# Reading an antibody interface, variant by variant

The target is a bacterial DUF1653 domain-containing protein.

Target sequence: MSDAEPKVIQKGTYRHSKTGNLYEVIGVALHSETSEQLVVYRPLYDTKYELFVRPYDMFTQAVELNGETRPRFEYVVEAGVQ

Starting antibody Fv, numbered sequentially along each chain: VH: QVQLQQSGPRLVRPSQTLSLTCAISGDSVTNTSAKWSWIRQSPSRGLEWLGRTYYHKKWFNDYAVSVKSRITVNPDTSRNQFTLQLNSVTPEDTALYYCARLNAERTAFDIWGQGTLVTVSS VL: QSALTQPASVSGSPGQSITISCTGTSSDPDLLDDVSWYQQHPDKAPKVLLYEVSERHSGVSSRFSGSKSGNTASLTISGLQAEDQADYHCSSFVASTLLVFGGGTKLTVL

The two are predicted to dock like this:
């Protein structure tokens, strides 16, 4: 069993910095076979699968695009309550 | 069947605002799986993406750096359409303008309007 | 110029296979992950052929195929036909949702 502390992520809407596609981040899951921590997120567009997962470090990493460093997935501050 | 039908004036004077409309049939401008886009084409620049508008709980816009200070792309949900406004035009804005739907899953322009040639001239 | 470079022209004879390249800058390792390809006949709007490098749009002939190697995406047209004479454009994302097209390639069928 891993001794690693559970990773934390801010839940809510994220935008993929390259495509602009929107996702709802639900939380971080433990892969019960490998002990890898995975971000669980829902695409906010029509697609075949309801939920996606990605290794925490890959989801939260900064990427370099055209010499600029930016988050791979950018948190979107929502404007009030729907 | 999704179709995009463009309309708008074909001649615009320098310093004025270029305004084009794209009417959507067979889909909704609020379709969360689409980004409603404008692209132009000229012999000197080829195809050039200008910007887009898209909806999920609120409206988002993305604009090409080259036109960001002059462009607005607006949805109109009551008429199921979206518009391009490009301010302060010059002869370099003469081009064939297309509206297109960017499919969010495929990240590709799968539906295009018929094109509108806009000439900017005195 | 564009962040995506295409040859200005390519030619081939009916029945041959031809390949059109789309080369990007190497600073973004994911630059060509979402390459899409469009065919444009004279006086017509572009239409999508391929997306996600190699996936064919509905109704597109299997004569069109796509691939990527290193910093170059390729469109291959096999069994070349007279109707394939057109302009071909590649497209991908560059940064912060900035979308670019290659300069375009004119295919002539001899």
């Amino acid at each position: 069993m891993s001794d690693a502390e559970p990773k934390v992520i801010q839940k809510g809407t994220y935008r993929h910095s390259k495509t602009g596609n929107l996702y709802e981040v639900i939380g971080v899951a433990l892969h019960s076979e490998t002990s890898e921590q995975l971000v669980v997120y829902r695409p906010l567009y029509d697609t075949k699968y309801e939920l996606f997962v990605r290794p925490y470090d890959m989801f939260t990493q900064a990427v370099e695009l055209n010499g600029e460093t930016r988050p791979r997935f950018e948190y979107v501050v929502e404007a009030g309550v729907q | 069947q999704v179709q995009l039908q463009q309309s708008g004036p074909r001649l615009v004077r320098p310093s004025q605002t270029l305004s084009l409309t794209c009417a959507i049939s067979g889909d909704s401008v609020t379709n969360t799986s689409a980004k409603w886009s404008w692209i132009r084409q000229s012999p000197s620049r080829g195809l050039e993406w200008l910007g887009r508008t898209y909806y999920h709980k609120k409206w988002f816009n993305d604009y090409a750096v080259s036109v960001k200070s002059r462009i607005t792309v607006n949805p109109d949900t009551s008429r199921n359409q979206f518009t391009l406004q490009l301010n302060s035009v010059t002869p370099e804005d003469t081009a064939l303008y297309y509206c297109a739907r960017l499919n969010a899953e495929r990240t590709a322009f799968d539906i295009w309007g018929q094109g509108t040639l806009v000439t900017v001239s005195s | 110029q564009s962040a995506l470079t295409q040859p200005a022209s390519v030619s081939g004879s009916p029945g041959q296979s031809i390949t059109i390249s789309c080369t990007g800058t190497s600073s973004d390792p994911d630059l060509l992950d979402d390459v899409s390809w469009y065919q444009q006949h004279p006086d017509k709007a572009p239409k999508v052929l391929l997306y996600e490098v190699s996936e064919r749009h509905s109704g597109v002939s299997s004569r069109f195929s796509g691939s990527k190697s290193g910093n170059t995406a390729s469109l291959t047209i096999s069994g070349l036909q007279a109707e394939d004479q057109a302009d071909y454009h590649c497209s991908s994302f560059v940064a912060s949702t900035l979308l670019v097209f290659g300069g375009g390639t004119k295919l002539t069928v001899l």

All structures and outcomes here come from computational predictions of the binding interface, not from measurements.

## Variant 1

The starting design is the first reference. Its light Ser27, in CDR-L1, makes no lasting contact with the target. What does changing light Ser27 to Ile do?

Result: Predicted affinity is about the same. Ile also stays out of contact, so its larger hydrophobic surface apparently goes unused.

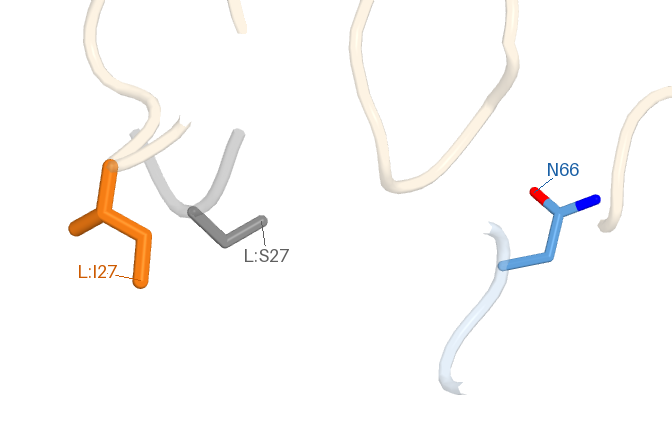
Light Ser27 to Ile, with the old side chain gray, the new one orange and target Asn66 blue. Dashes in these pictures mark polar contacts in a single prediction; some don't hold up in repeat predictions, and the text doesn't count them.

## Variant 2

Heavy Lys35 rests against target Gly20 and hydrogen-bonds to target Asn21, which heavy Thr107 only grazes. What follows from changing heavy Lys35 to Gln and heavy Thr107 to Leu?

Result: Predicted affinity is much higher, and this variant becomes the reference. Gln35 keeps the Asn21 bond and adds one to the backbone of target Thr19, while Leu107 packs against that threonine. Heavy Lys58 loses its bond to the backbone of target Val77. Closer engagement of Thr19 probably explains the gain, though this pair alone cannot show which substitution matters.

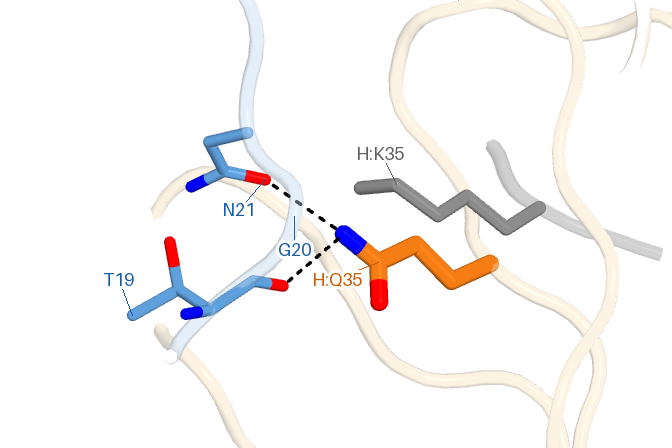
Heavy Lys35 to Gln, with target Thr19, Gly20 and Asn21.

## Variant 3

Light Leu98, in CDR-L3, lies against target Lys18. How does the polar substitution of light Leu98 to Asn fare?

Result: The variant is predicted to bind about as well as the reference, which stays. Asn makes no consistent contact, suggesting that the leucine's packing contributes little here.

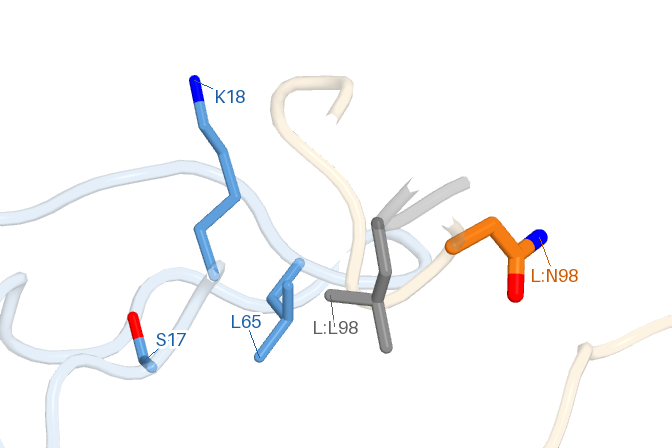
Light Leu98 to Asn, with target Ser17, Lys18 and Leu65.

## Variant 4

Heavy His56 contacts target Leu22 and Leu44, while heavy Lys57 and Lys58 only skim the surface. Heavy Glu105 packs against target Tyr45 and Thr47, hydrogen-bonding to Thr47 and the Lys48 backbone. What happens on changing heavy His56 to Tyr, Lys57 to Arg, Lys58 to Val and Glu105 to Pro?

Result: This combination is predicted to bind far worse. Tyr56 preserves the histidine's contacts, and Arg57 and Val58 touch little or nothing. Pro105 retains only the Tyr45 contact, which heavy Ser33 and Ala104 both lose. Proline is a plausible cause, since it lacks glutamate's hydrogen-bonding side chain and constrains the loop, but it is not tested alone.

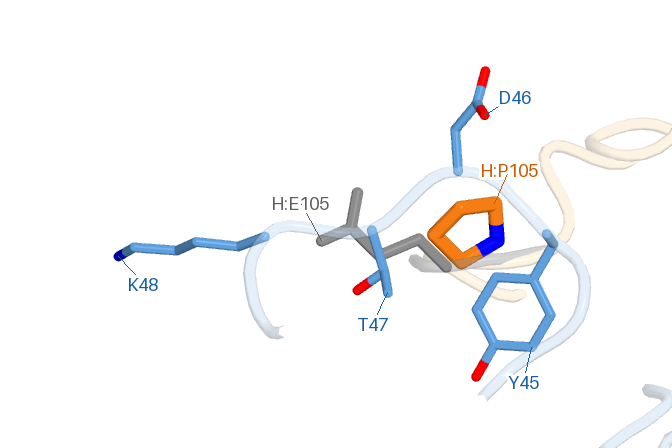
Heavy Glu105 to Pro, with target Tyr45, Asp46, Thr47 and Lys48.

## Variant 5

Heavy Leu107 covers target Thr19, and light Asp30 forms salt bridges with target Lys18 and Arg72. What comes of changing heavy Leu107 to Ser and light Asp30 to Tyr?

Result: Predicted affinity is lower. The short serine falls out of contact, and the neutral tyrosine leans on Arg72 with neither salt bridge. Lost packing, lost charge pairing or both could be responsible.

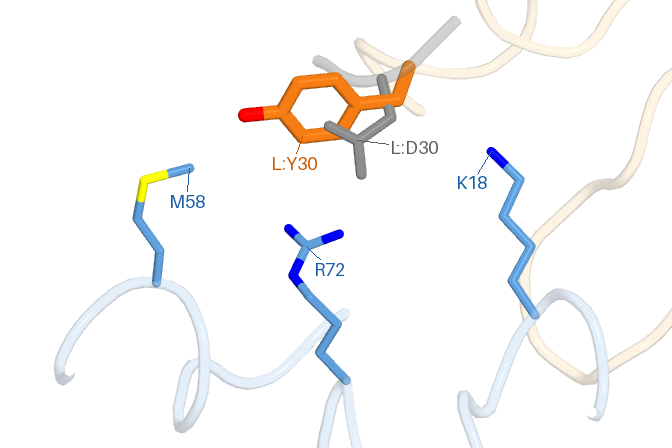
Light Asp30 to Tyr, with target Lys18, Met58 and Arg72.

## Variant 6

Heavy Gln35 bonds to target Thr19 and Asn21, and heavy Tyr54 to target Arg15. Heavy Ala104 meets target Asn21 and Tyr45, while light Asp30 pairs with target Lys18 and Arg72. What if we change heavy Gln35 to His, Tyr54 to Glu and Ala104 to Ile, plus light Asp30 to Glu?

Result: Predicted affinity is far lower. Glu54 forms a salt bridge with Arg15, and Ile104 and Glu30 preserve the earlier contacts. However, His35 gives up both hydrogen bonds to rest on target Gly20, and heavy Ser33 detaches from target Tyr45 and Asp46. These losses seem to outweigh the new salt bridge and several contacts gained elsewhere.

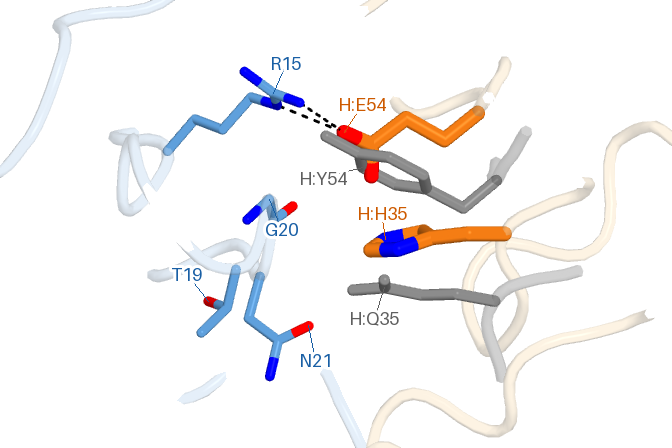
Heavy Gln35 to His and Tyr54 to Glu, with target Arg15, Thr19, Gly20 and Asn21.

## Variant 7

Light Ser96 just brushes target Asn66. What is the effect of changing light Ser96 to Ala?

Result: Predicted affinity is essentially unchanged, and the reference keeps Ser. The alanine's backbone hydrogen-bonds to the backbones of target Ser17 and Lys18, but these extra contacts bring no evident benefit.

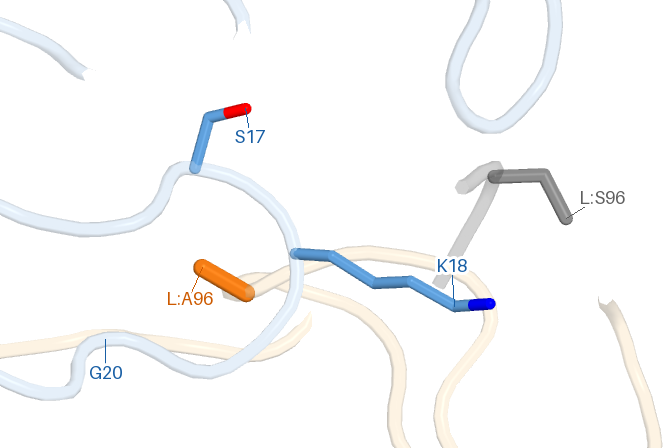
Light Ser96 to Ala, with target Ser17, Lys18 and Gly20 and the old binder overlaid on the new pose.

## Variant 8

Heavy Gln35 bonds to target Thr19 and Asn21, and heavy His56 sits against target Leu22 and Leu44. Light His57 has no stable contact, and light Ser96 grazes target Asn66. How does the design respond to heavy Gln35 to Arg and His56 to Tyr, with light His57 to Pro and Ser96 to Ala?

Result: It is predicted to bind about equally well, so nothing is carried forward. Arg35 keeps only the Asn21 bond, Tyr56 contacts both leucines, and Ala96 meets target Arg70. Tyr56 appears tolerated, making it a less likely cause of the drop in variant 4.

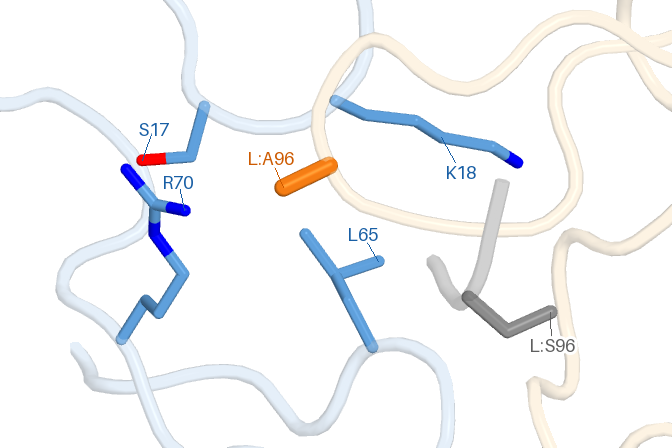
Light Ser96 to Ala, with target Ser17, Lys18, Leu65 and Arg70 and the old binder overlaid on the new pose.

## Variant 9

Heavy Glu105, in CDR-H3, reaches target Tyr45, Thr47 and the Lys48 backbone. What does changing only heavy Glu105 to Thr do?

Result: The variant is predicted to bind worse. Thr trades those contacts for a hydrogen bond to the backbone of target Asp46. Glutamate's reach and carboxylate probably suit this loop better than a short hydroxyl side chain.

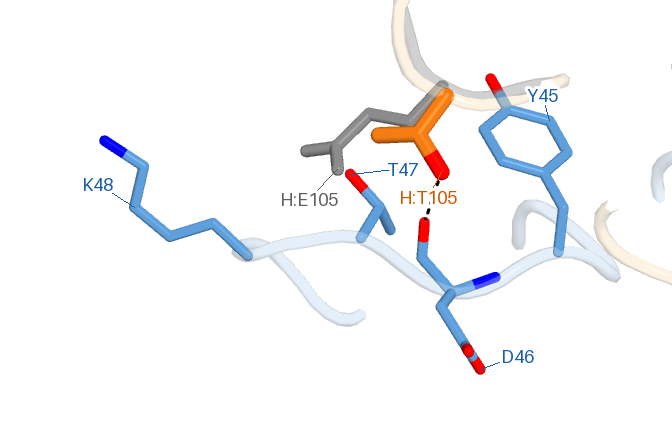
Heavy Glu105 to Thr, with target Tyr45, Asp46, Thr47 and Lys48.

## Variant 10

Heavy Lys58, in CDR-H2, makes only glancing contact with target Val76 and Val77. What happens on changing heavy Lys58 to Gln?

Result: Predicted affinity is higher, and Gln58 joins the reference. The neutral side chain lightly touches target Val76 through Ala79, while elsewhere light Ala95 gains a backbone hydrogen bond with target Asn66. A small shift in the pose may help, as the local contacts do not explain the gain.

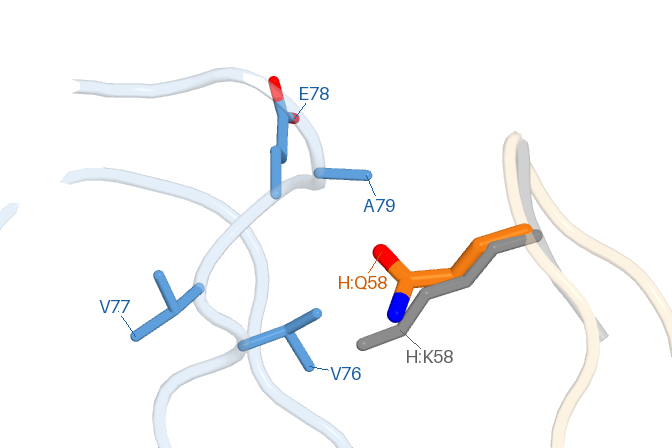
Heavy Lys58 to Gln, with target Val76, Val77, Glu78 and Ala79.

## Variant 11

Besides its backbone bond to target Asn66, light Ala95 rests on target Leu65. How does light Ala95 to Ser compare?

Result: Predicted affinity holds about level, and the reference stays. Ser loses the Leu65 packing but keeps the backbone bond, suggesting that this packing is dispensable.

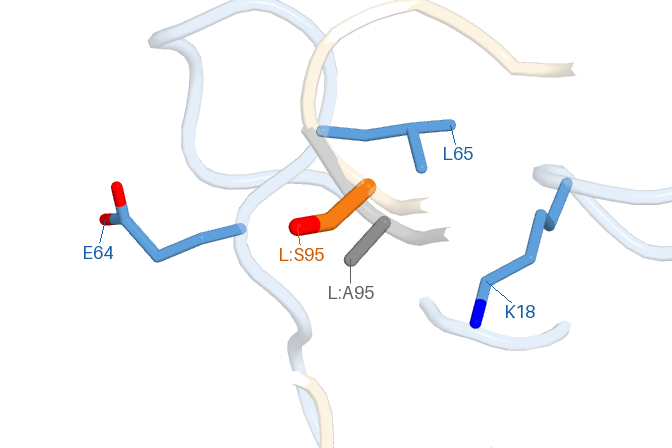
Light Ala95 to Ser, with target Lys18, Glu64 and Leu65.

## Variant 12

Heavy Gln35 bonds to target Thr19 and Asn21, and light Ala95 contacts target Leu65 and Asn66. What follows from combining heavy Gln35 to Lys with light Ala95 to Ser?

Result: The pair is predicted to bind much like the reference and is not adopted. Lys35 keeps only the Asn21 bond, and Ser95 only the Leu65 contact. Since restoring lysine seems to cost little, heavy Leu107 is the likelier source of the gain in variant 2.

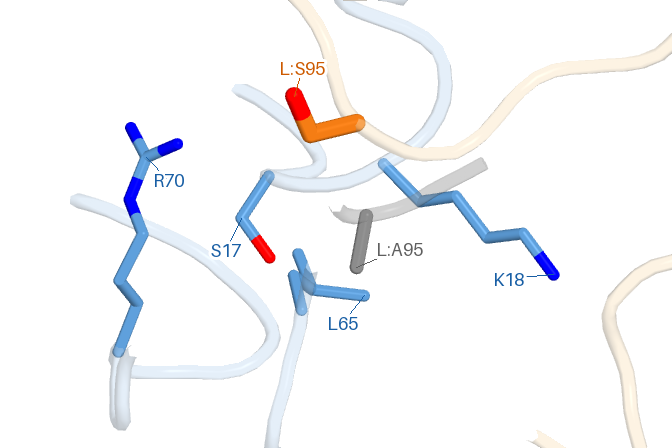
Light Ala95 to Ser, with target Ser17, Lys18, Leu65 and Arg70 and the old binder overlaid on the new pose.

## Variant 13

Heavy His56 lies against target Leu22 and Leu44, and heavy Phe60 spans target Arg15, Leu22 and Val76. What comes of changing heavy His56 to Ala and Phe60 to Leu?

Result: Predicted affinity is lower. Ala56 still meets both leucines, but Leu60 reaches only Leu22. Despite new polar contacts elsewhere, heavy Gln35 and Arg52 lose bonds to the backbones of target Thr19 and Lys18, respectively. Losing the broad phenyl ring is a likely contributor, though the substitutions are not separated.

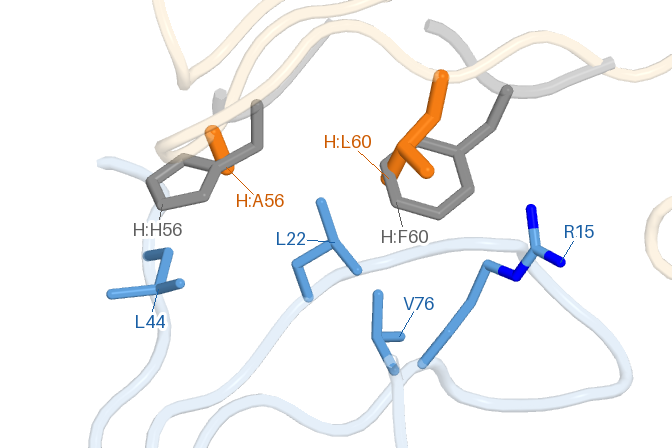
Heavy Phe60 to Leu and His56 to Ala, with target Arg15, Leu22, Leu44 and Val76.

## Variant 14

Heavy Thr32 skims target Leu44 and Tyr45, light Ser96 brushes target Asn66, and light Pro29 and Leu31 have no persistent contacts. What if we change heavy Thr32 to Ile, along with light Pro29 to Val, Leu31 to Asp and Ser96 to Ala?

Result: This variant is predicted to bind worse. The new residues touch as little as the old, but light Asp28 loses its salt bridge to target Lys18, and heavy Ser33 leaves target Tyr45. The replaced residues may help position their neighbours.

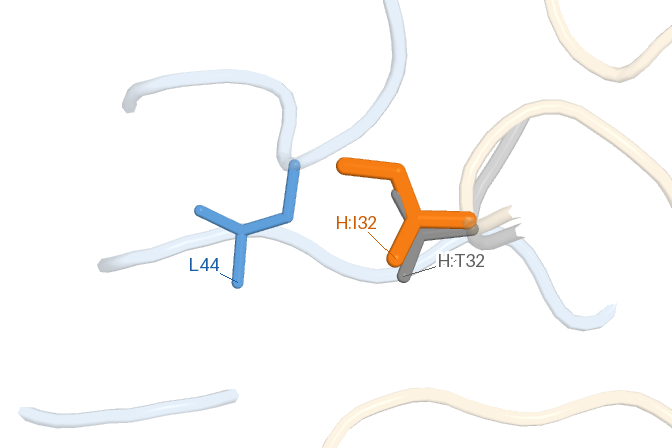
Heavy Thr32 to Ile, with target Leu44.

## Variant 15

Heavy Arg52 hydrogen-bonds to the backbones of target Lys18 and Thr19, while sitting near the like-charged target Arg15. How does heavy Arg52 to Tyr fare?

Result: Predicted affinity is lower. Tyr52 bonds to Arg15 instead of the backbone, and that arginine loses its hydrogen bond with heavy Tyr54 and its salt bridge with heavy Asp62. The original network appears to be worth more than any relief from repulsion.

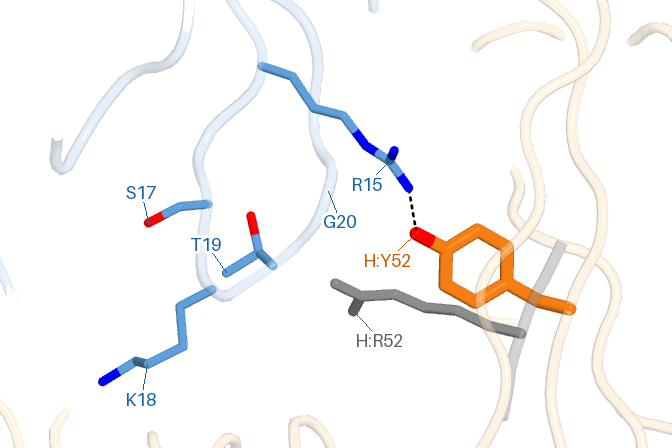
Heavy Arg52 to Tyr, with target Arg15 and Ser17 through Gly20.

## Variant 16

Heavy Gln35 bonds to target Thr19 and Asn21, and heavy Leu102 has no regular contact. Light Val94 grazes target Lys18, and light Ala95 meets target Leu65 and Asn66. What happens with heavy Gln35 to Lys and Leu102 to Met, plus light Val94 to Asp and Ala95 to Ser?

Result: The combination is predicted to bind better and becomes the reference. Lys35 contacts target Gly20 and Asn21, Ser95 keeps the Asn66 backbone bond, Asp94 brushes Leu65, and Met102 stays out of contact. Comparison with variant 12 points to Met102, Asp94 or both, but the contacts do not reveal why.

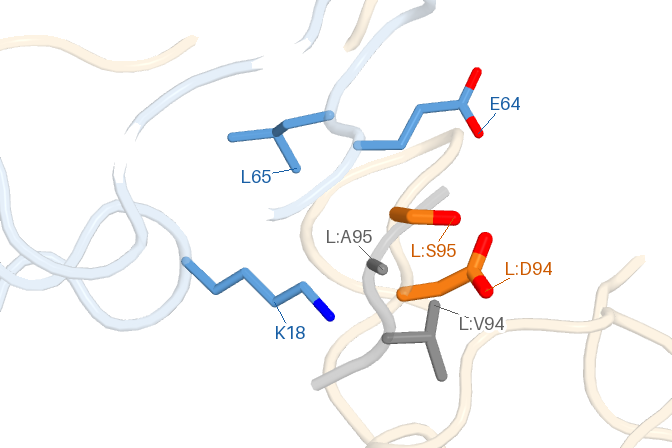
Light Ala95 to Ser and Val94 to Asp, with target Lys18, Glu64 and Leu65.

## Variant 17

Heavy Ala104 touches target Tyr45 and bonds through its backbone to target Asn21. Heavy Glu105 engages target Tyr45, Thr47 and Lys48. What is the effect of heavy Ala104 to Trp with Glu105 to His?

Result: Predicted affinity is much lower. Trp104 adds packing against target Asn21 and Leu22, but His105 lacks the Lys48 backbone bond, and heavy Ser33 loses its hold on target Asp46. Ser33 also detaches in variant 6, so bulk at heavy position 104 may disturb this region, although neither variant isolates it.

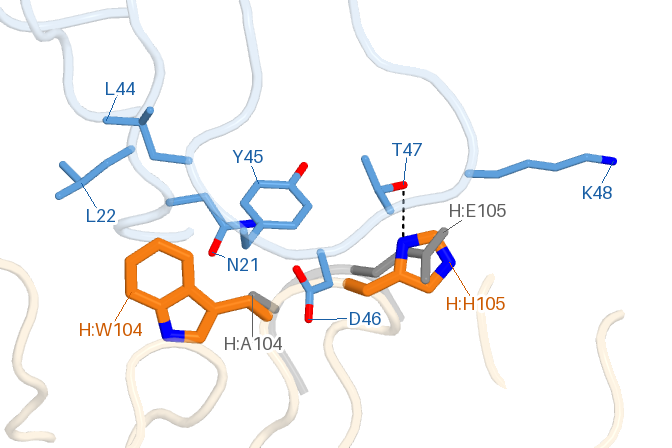
Heavy Glu105 to His and Ala104 to Trp, with target Asn21, Leu22 and Leu44 through Lys48.

## Variant 18

Light Ser95 shares a backbone bond with target Asn66, and light Leu98 lies against target Lys18 and Leu65. What follows from changing light Ser95 to Val and Leu98 to Trp?

Result: The pair is predicted to bind worse. Val95 packs against Lys18 and Leu65 but loses the backbone bond, Trp98 makes only faint contacts, and light Asp30 loses its salt bridge to Lys18. The larger side chains may crowd that lysine.

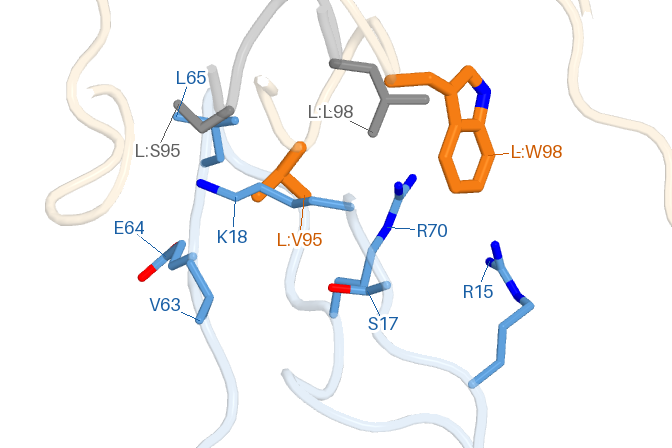
Light Ser95 to Val and Leu98 to Trp, with target residues including Ser17, Lys18, Leu65 and Arg70.

## What the predictions favor

Variant 16 is the best overall and is predicted to bind far better than the start. It carries heavy Lys58 to Gln, Leu102 to Met and Thr107 to Leu, with light Val94 to Asp and Ala95 to Ser. Heavy position 35 is back to Lys.

Final sequence: VH: QVQLQQSGPRLVRPSQTLSLTCAISGDSVTNTSAKWSWIRQSPSRGLEWLGRTYYHKQWFNDYAVSVKSRITVNPDTSRNQFTLQLNSVTPEDTALYYCARMNAERLAFDIWGQGTLVTVSS VL: QSALTQPASVSGSPGQSITISCTGTSSDPDLLDDVSWYQQHPDKAPKVLLYEVSERHSGVSSRFSGSKSGNTASLTISGLQAEDQADYHCSSFDSSTLLVFGGGTKLTVL

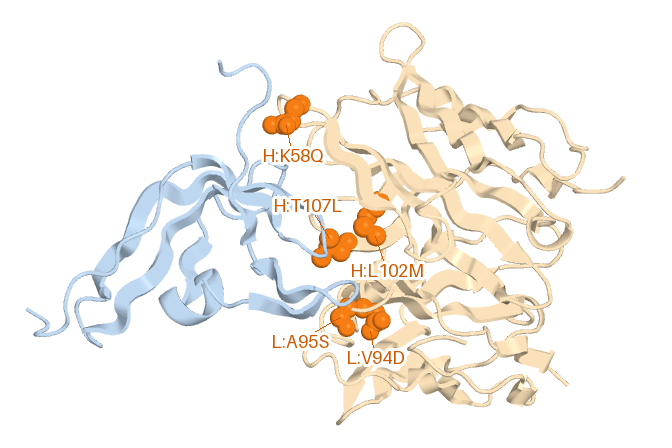
The final complex, with the target pale blue, the binder pale orange and side chains that differ from the start as orange spheres.

Around target Arg15 to Asn21, the predictions favor a polar network of heavy Arg52, Tyr54 and Asp62, with a long hydrogen-bond donor such as Lys or Gln at heavy position 35. Acidic light Asp28 and Asp30 complement target Lys18, and Asp30 also pairs with target Arg72.

For packing, they favor hydrophobic heavy Leu107 and light Phe93 against target Thr19, and aromatic heavy Phe60 across target Arg15, Leu22 and Val76. The target loop from Tyr45 to Lys48 is best served by small heavy Ser33 and Ala104 beside the long, acidic heavy Glu105. Gln is preferred to Lys at heavy position 58.

The predictions argue against shortening heavy Glu105 or swapping heavy Arg52 for Tyr. Less directly, they discourage bulk at heavy position 104 or light positions 95 and 98, and changes that disturb the acidic CDR-L1 loop. Added contacts seldom raise predicted affinity when they cost established hydrogen bonds and salt bridges.